# Nanobody mutants against the fowlpox virus putative ankyrin repeat protein FPV223

Target, FPV223: MNVLKLLCKYHVDINISSHSSGRTSLHYAVLFNHKRALSFLLARGADVFKKDACMCTPLYYAMLSDQRDMVTMLLHSKKYIVKFRNKLDLHNAIETGNIKVIKTLLDNGVNENSVDKDGLTPLHYAVKYGNISIVKMFVIR

Starting nanobody, numbered sequentially along its chain: EVQLVESGGGVVQPGGSLRLSCAASGFTFSNYFMYWYRQAAGIERELIASISRIGLTDYVDSVKGRFTISRDNSENTMYLQMNSLRAEDTGLYYCAAISIRALLRGGEFLYWGQGTLVTVSS

In silico complex, binder last:
């Protein structure tokens, strides 16, 4: 934490990314499960939408690794709230197969009827890939 | 024994179309994220499109609306439909694949194709 506070005091760009991976400090905080670093970076306005070389955001990595606390922290960030309704976050969560992450998104008001470019909803994806537990989450609601 | 083989490259006039294919063998295709990269002469490879295991797609701004990535898991093939081609689209086009485990560990692509050349010239 002291290193991060020092960088902010001197106005160092906290969104600087690795040349080869395109990953920011926010990506690494999620990948290494460093919740205090994540909280600090989000408080300083770190870019939650930055994609790395694999086209992945920090939120996607949190969902993929089933880190519910980090998913919640990212969803409640100021910048993420502004764009929340226009993302394919729930479609991405279904791909991970992580039931608890999907429930976390639904409990935080992610639009369950959002559509991808082909008009497909999250439920359509859950049915197509045959995960009955995920389908039940949408049907029983 | 793992192979990614691109095809469909060629010479086309500006405004034309091409469809690239990436045939995969030697691994469980449906478990992999698939990508198209391109490389113009003297420049590093650049990512242009991605498709997830379940078909979720993403594009860089320079190709959005003109290129369409798709996959057919039953044929172990990924495609790139390129419309409204421009001179700056000229280059070698590579497909690449990464597993979930590799993605979480460092994001290094496990497999690369050899490339197929696209030339857009009048």
């Amino acid at each position: 934490m002291n290193v991060l506070k020092l960088l902010c005091k001197y106005h160092v760009d906290i969104n600087i990314s690795s040349h080869s991976s395109g990953r920011t400090s926010l990506h690494y905080a999620v990948l290494f499960n460093h919740k205090r670093a994540l909280s600090f970076l989000l408080a300083r306005g770190a870019d939650v939408f930055k994609k790395d070389a694999c086209m992945c955001t920090p939120l996607y990595y949190a969902m993929l690794s089933d880190q519910r606390d980090m998913v919640t922290m990212l969803l409640h960030s100021k910048k993420y709230i502004v764009k929340f309704r226009n993302k394919l976050d729930l479609h991405n969560a279904i791909e991970t197969g992580n039931i608890k992450v999907i429930k976390t998104l639904l409990d935080n008001g992610v639009n369950e009827n959002s559509v991808d470019k082909d008009g497909l909803t999250p439920l359509h994806y859950a049915v197509k890939y045959g995960n009955i537990s995920i389908v039940k989450m949408f049907v029983i609601r | 024994e793992v192979q990614l083989v691109e095809s469909g490259g060629g010479v086309v006039q500006p405004g034309g179309s091409l469809r690239l294919s990436c045939a995969a063998s030697g691994f469980t295709f449906s478990n992999y994220f698939m990508y198209w990269y391109r490389q113009a002469a003297g420049i590093e490879r650049e990512l242009i499109a991605s498709i997830s295991r379940i078909g979720l797609t993403d594009y860089v701004d320079s190709v959005k609306g003109r290129f369409t990535i798709s996959r057919d898991n039953s044929e172990n093939t990924m495609y790139l439909q390129m419309n409204s081609l421009r001179a700056e689209d000229t280059g070698l086009y590579y497909c690449a694949a990464i597993s979930i485990r590799a993605l979480l560990r460092g994001g290094e692509f496990l497999y690369w194709g050899q490339g197929t050349l696209v030339t857009v010239s009048s």

Every structure described here, and every effect on binding, is a computational estimate rather than a measurement.

## 1. I to T at position 54

The starting nanobody is the first reference for comparison. Its I54, in CDR2, rests against target E95, Y125 and Y129, with a backbone hydrogen bond to Y129. Is T here an upgrade for binding?

No, it is a predicted downgrade, so the reference stays. No reliable pose emerges. The smaller, more polar T probably covers the target's aromatic rings less well.

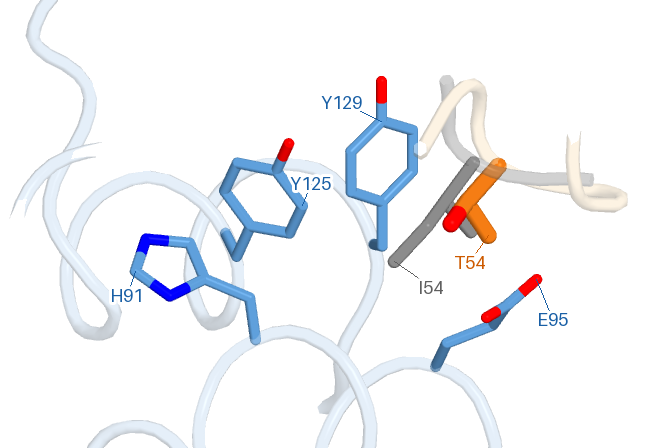
I to T at position 54, with the old side chain gray, the new one orange, and target H91, E95, Y125 and Y129 blue. Each close-up shows one of several predicted models, with close polar atoms joined by dashes; the text counts only contacts that most of the models share.

## 2. R to T at position 53, I to M at 54, G to E at 106

In CDR2, binder R53 forms a salt bridge and hydrogen bonds with target E95, while I54 meets target E95, Y125 and Y129. G106 in CDR3 grazes target R23. Would these mutations compromise the binder's hold?

Yes, the predicted hold is far weaker. The binder cannot be placed with confidence. Losing the salt bridge is a plausible cause, but the mutations' effects cannot be separated.

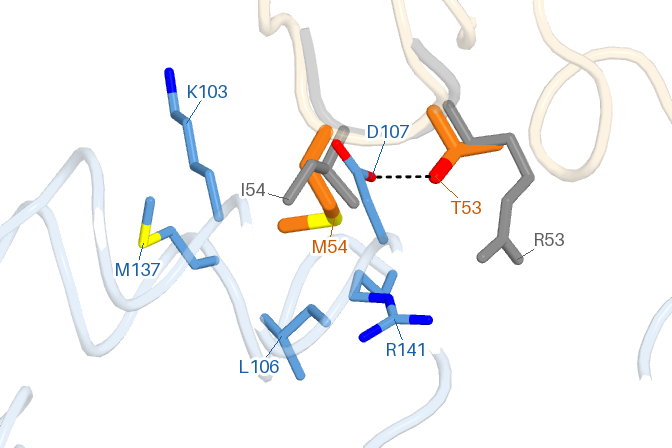
The mutations at 53 and 54, with the old binder overlaid on the new pose near target K103, D107 and M137.

## 3. F to S at position 33, Y to W at 35, G to D at 107

In CDR1, binder F33 lies against target Y60 and E95, and binder Y35 touches target C54 and hydrogen-bonds to its backbone. G107 in CDR3 skims target R23 and C54. Should this mutant be considered a downgrade?

Yes, a large one is predicted. There is no dependable pose to inspect. Lost aromatic contact, added bulk and a new charge could each contribute.

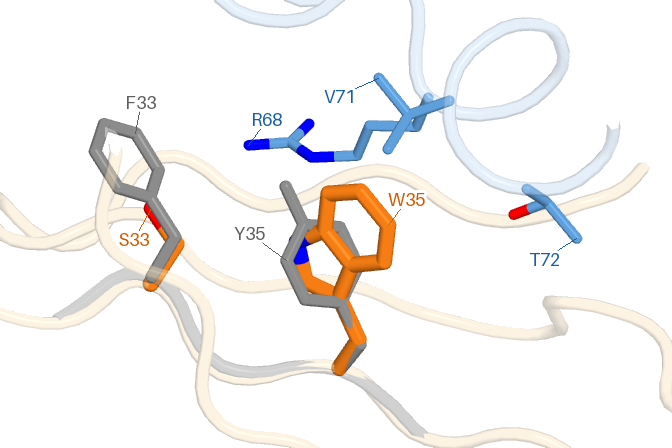
The mutations at 33 and 35, with the old binder overlaid on the new pose near target R68, V71 and T72.

## 4. L to Q at position 56

Binder L56, in CDR2, nestles against target H91, N92 and Y125. Briefly, what does Q here mean for binding?

It is predicted to impair binding, and the pose is uncertain. A polar amide may suit the rings of target H91 and Y125 less well than a branched hydrocarbon does.

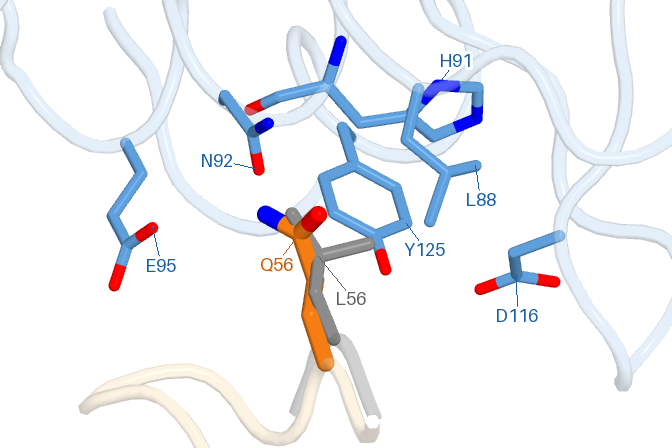
L to Q at position 56, beside target H91, N92 and Y125.

## 5. L to T at position 56

The reference still has L56 against target H91, N92 and Y125. Is it true that T would leave binding unaffected?

No, predicted binding drops. No trustworthy contacts can be read, but T is shorter and more polar than L and probably fills this space poorly.

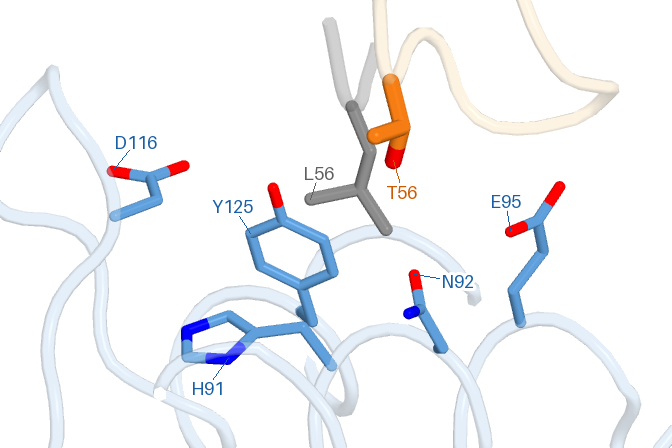
L to T at position 56, beside target H91, N92 and Y125.

## 6. S to N at position 52

Binder S52, in CDR2, hydrogen-bonds to target E95. What does N here do to binding?

It enhances predicted binding, and this mutant becomes the reference. N52 rests against target E95 without that hydrogen bond, and binder R53 loses the bond from its own backbone to E95. The larger side chain may fit more snugly, though the contacts alone do not explain the gain.

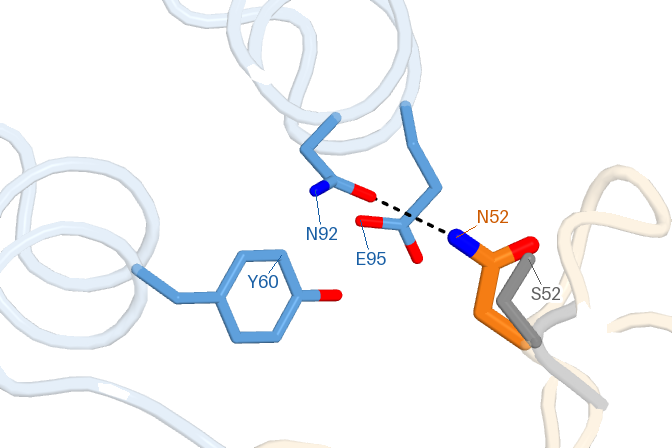
S to N at position 52, beside target Y60, N92 and E95.

## 7. N to S at position 52, I to S at 54, D to N at 58

Binder N52 and I54 touch target E95, and I54 also covers target Y125 and Y129. Further along CDR2, D58 forms a salt bridge with target K51 and contacts M55. Is this combination an upgrade over the reference?

No, it is a steep predicted downgrade, with no credible pose. It undoes a favorable mutation, shrinks a hydrophobic side chain and removes a paired charge, any of which could matter.

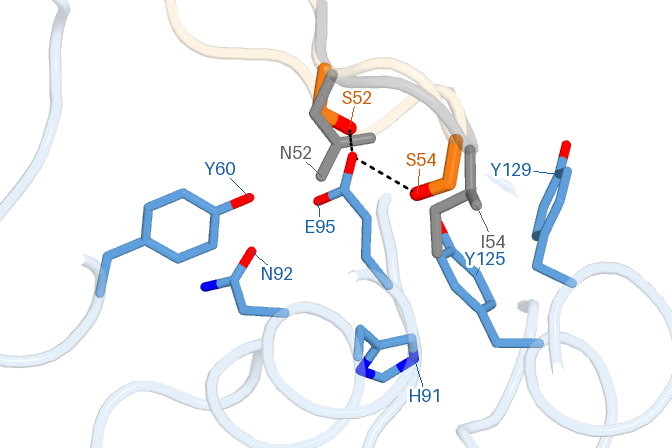
The mutations at 52 and 54, beside target E95, Y125 and Y129.

## 8. Y to F at position 59

Binder Y59, in CDR2, only brushes target M55. Would F, which lacks the ring's hydroxyl, compromise the hold?

That is unlikely, as the hold is predicted to tighten. The new reference carries N52 and F59. The contact with target M55 remains just as faint, so the contacts do not explain the improvement.

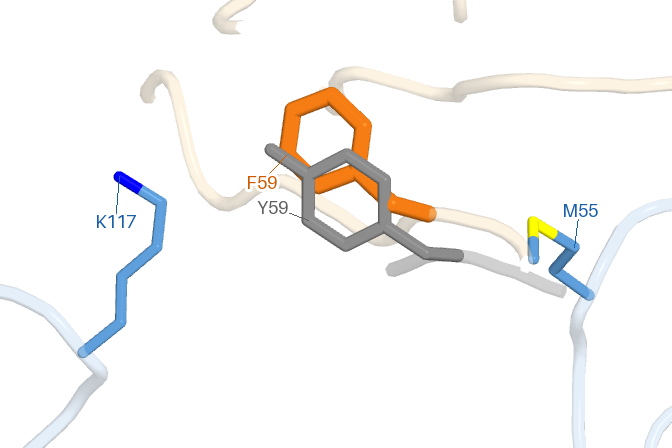
Y to F at position 59, beside target M55 and K117.

## 9. D to R at position 58

Binder D58 pairs its negative charge with target K51 and leans on target M55. Should the R mutant count as a downgrade from the reference?

Yes, it is predicted to be much worse, and its placement is unreliable. R likely turns attraction to target K51 into repulsion, and its length may also crowd the site.

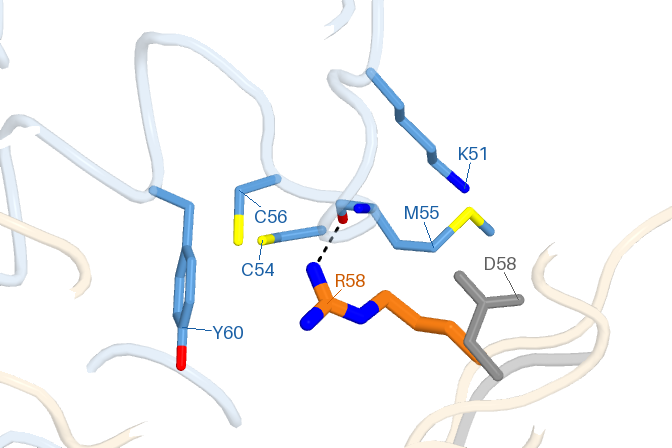
D to R at position 58, beside target K51, M55 and Y60.

## 10. I to T at position 54, alongside N52 and F59

In the current reference, binder I54 still lies against target E95, Y125 and Y129. In short, how does T affect binding here?

It severely impairs predicted binding, leaving no convincing pose. The same mutation has now lost in two backgrounds, which suggests that this aromatic patch prefers the larger nonpolar surface of I.

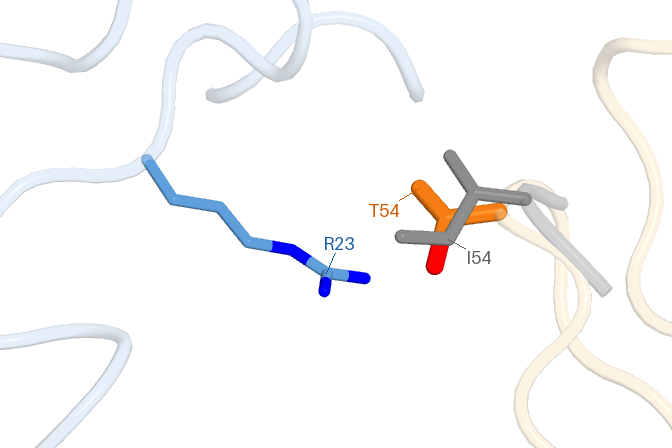
I to T at position 54, with the old binder overlaid on the new pose near target R23.

## 11. R to Y at position 53, L to T at 56, D to V at 58

Binder R53 and D58 form salt bridges with target E95 and K51, respectively. Between them, binder L56 meets target H91, N92 and Y125. Is it true that binding would be unaffected?

No, computed binding falls sharply, and the pose is unresolved. Removing the charge pairs while shortening residue 56 probably strips away much of the grip of CDR2, though each mutation's share is unknown.

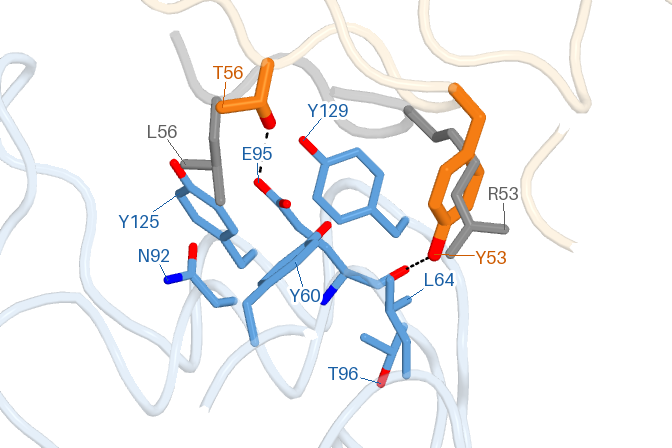
The mutations at 53 and 56, beside target N92, E95, Y125 and Y129.

## 12. L to K at position 104

Binder L104, in CDR3, sits against target Y61 and L64. What does K do to the nanobody's binding?

It impairs modelled binding. K104 keeps target L64 but loses Y61. Binder L103 gives up its backbone hydrogen bond to target R23 and its contact with C56, and binder N52 slips off target E95.

There are gains too: binder Y37 hydrogen-bonds to the backbone of target A53, the backbone of binder R53 bonds to target Y129, and binder F59 reaches target K117. These apparently do not offset placing a charge on a hydrophobic patch.

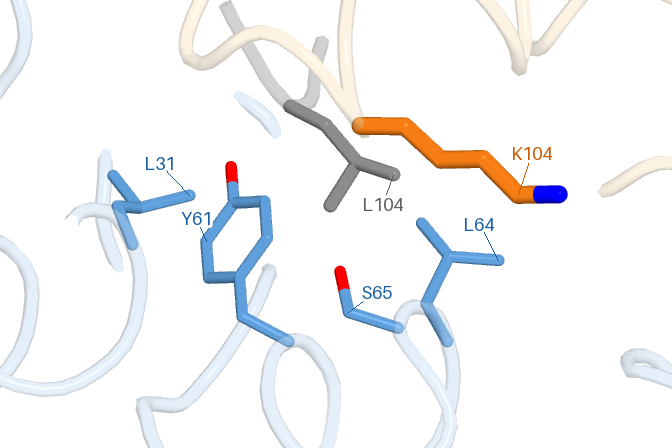
L to K at position 104, beside target L31, Y61, L64 and S65.

## 13. F to Y at position 59, G to P at 107, F to G at 109

Binder F59 grazes target M55, while G107 and F109 in CDR3 make no lasting contact with the target. Are these mutations an upgrade for binding?

No, together they are a predicted downgrade. P107 settles against target S21 and A53, while the contacts at binder positions 59 and 109 are unchanged. Hydrogen bonds form from binder Y37 to the backbone of target A53 and from the backbone of binder L104 to target R23, but binder L56 loses target N92. These changes do not readily explain the decline.

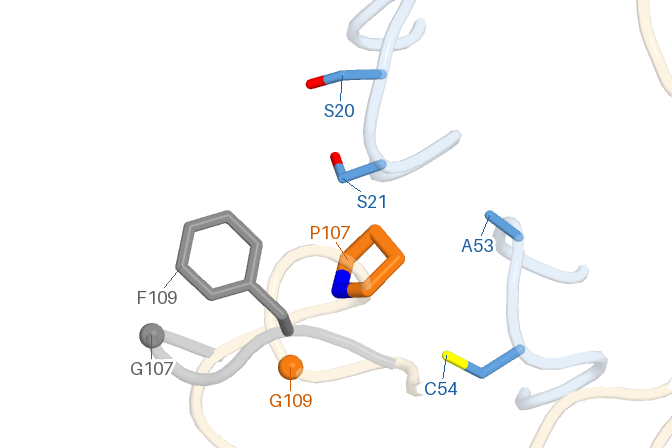
The mutations at 107 and 109, with the old binder overlaid on the new pose near target S20, S21, A53 and C54.

## 14. L to N at position 56

Binder L56 remains tucked against target H91, N92 and Y125. Would N likely compromise the hold?

Yes, it is expected to weaken the hold greatly, and no reliable pose is found. N is close to L in size but polar. Together with the losses for Q and T, this points to a need for hydrophobic contact here.

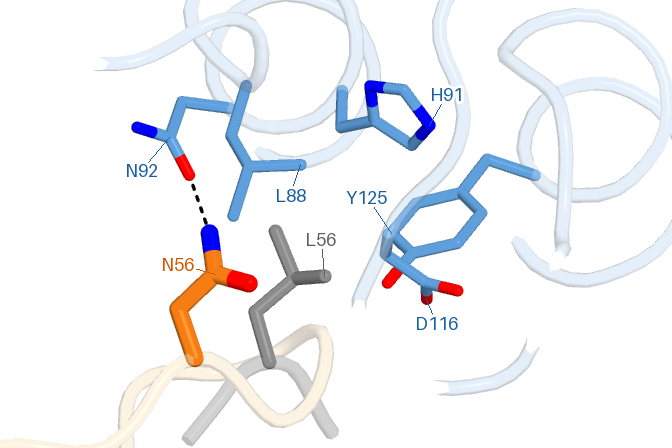
L to N at position 56, beside target H91, N92 and Y125.

## 15. F to G at position 109

Binder F109 has no persistent contact with the target in the reference. Should G here, on its own, be considered a downgrade?

Yes, the predicted loss is large, and the pose is uncertain. Direct contacts offer no explanation. The ring may support the shape of CDR3, which a flexible G would loosen. This could also account for mutant 13, where the accompanying mutations seem to soften the loss.

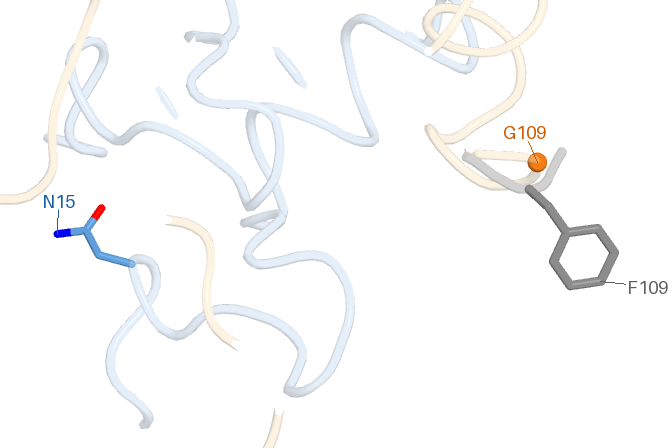
F to G at position 109, shown with target N15.

## 16. F to W at position 33, F to Y at 59, G to P at 107

Binder F33 rests on target Y60, binder F59 skims target M55, and binder G107 has no stable partner. Briefly, what happens to binding?

Predicted binding improves greatly, making this mutant the reference. W33 spans target C56, Y60 and E95 and hydrogen-bonds to E95. P107 fits against target S21, A53 and C54, while Y59 still only skims target M55.

Binder Y37 gains a hydrogen bond to the backbone of target A53, and the backbone of binder L104 gains one to target R23. Binder L56 loses target N92, and binder L103 loses target Y61.

The broad ring and NH donor of W may suit this surface, and P may stiffen CDR3. Mutant 13 shares Y59 and P107 but also lacks F109, so that comparison cannot assign the gain to W33 alone.

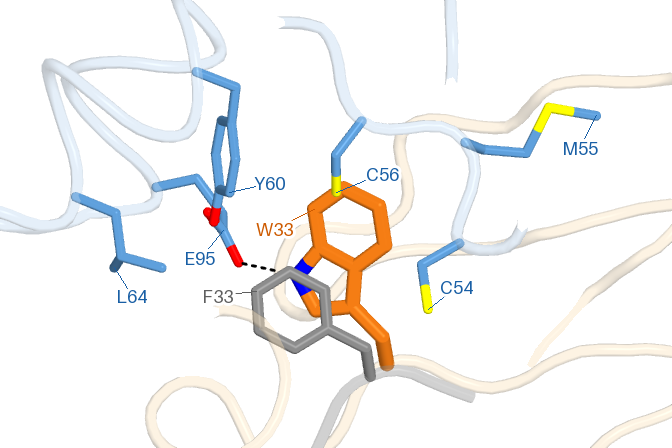
F to W at position 33, beside target C56, Y60 and E95.

## 17. I to K at position 54, G to W at 106, P to I at 107

Binder I54 covers target E95, Y125 and Y129, with a backbone hydrogen bond to Y129. Binder G106 brushes target R23, and P107 meets target S21, A53 and C54. Is it true that these mutations leave binding unaffected?

No, predicted binding drops steeply, and the reference stays. Without a dependable pose, the cause is open: a charge on the aromatic patch, bulk at 106 and the loss of a rigid P are all candidates.

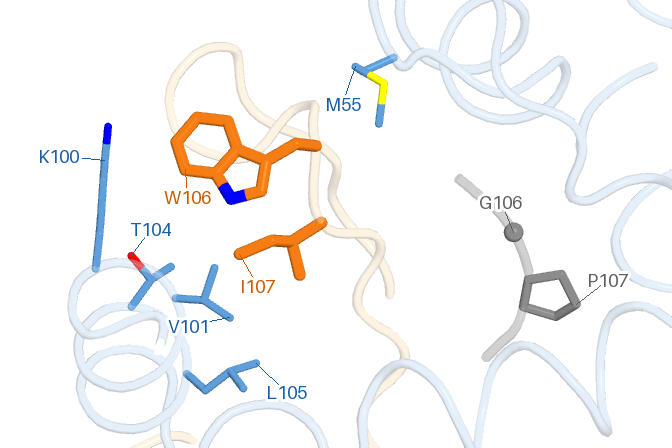
The mutations at 106 and 107, with the old binder overlaid on the new pose near target M55, K100, V101 and T104.

## What FPV223 wants from a binder

The best design is mutant 16, predicted to bind far better than the start and with a confidently modelled interface. It carries F to W at position 33, S to N at 52 and G to P at 107, with position 59 back at Y.

Final nanobody: EVQLVESGGGVVQPGGSLRLSCAASGFTFSNYWMYWYRQAAGIERELIASINRIGLTDYVDSVKGRFTISRDNSENTMYLQMNSLRAEDTGLYYCAAISIRALLRGPEFLYWGQGTLVTVSS

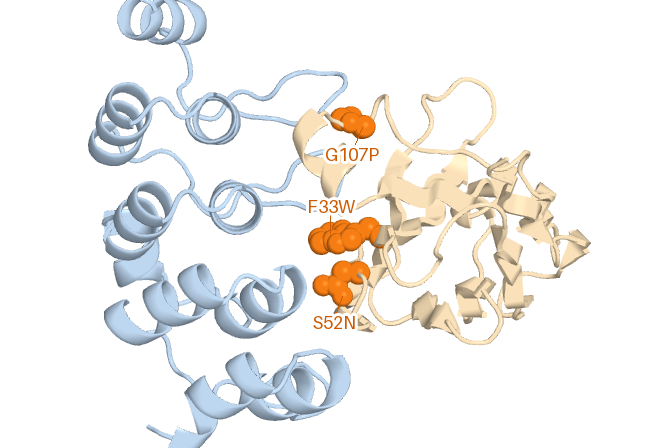
The final complex, with the target pale blue, the binder pale orange and the side chains that differ from the start as orange spheres.

In CDR2, the predictions favor hydrophobic I54 against target Y125 and Y129, and L56 against target H91 and Y125. Around them, they favor N52 beside target E95 and complementary charges: binder D58 for target K51 and, though never tested alone, binder R53 for target E95.

In CDR1 and CDR3, they favor a large aromatic W33 over target Y60 in combination with a compact P107 against target S21, A53 and C54. Nonpolar L104 suits target Y61 and L64. Binder Y35, Y37 and L103 supply hydrogen bonds, and binder L47 and S50 contact target M55, but their individual importance is untested.

The predictions argue against polar replacements at binder positions 54 and 56 and positive charges at 58 and 104. They also favor keeping F109 over G, since a side chain can matter even without steadily touching the target.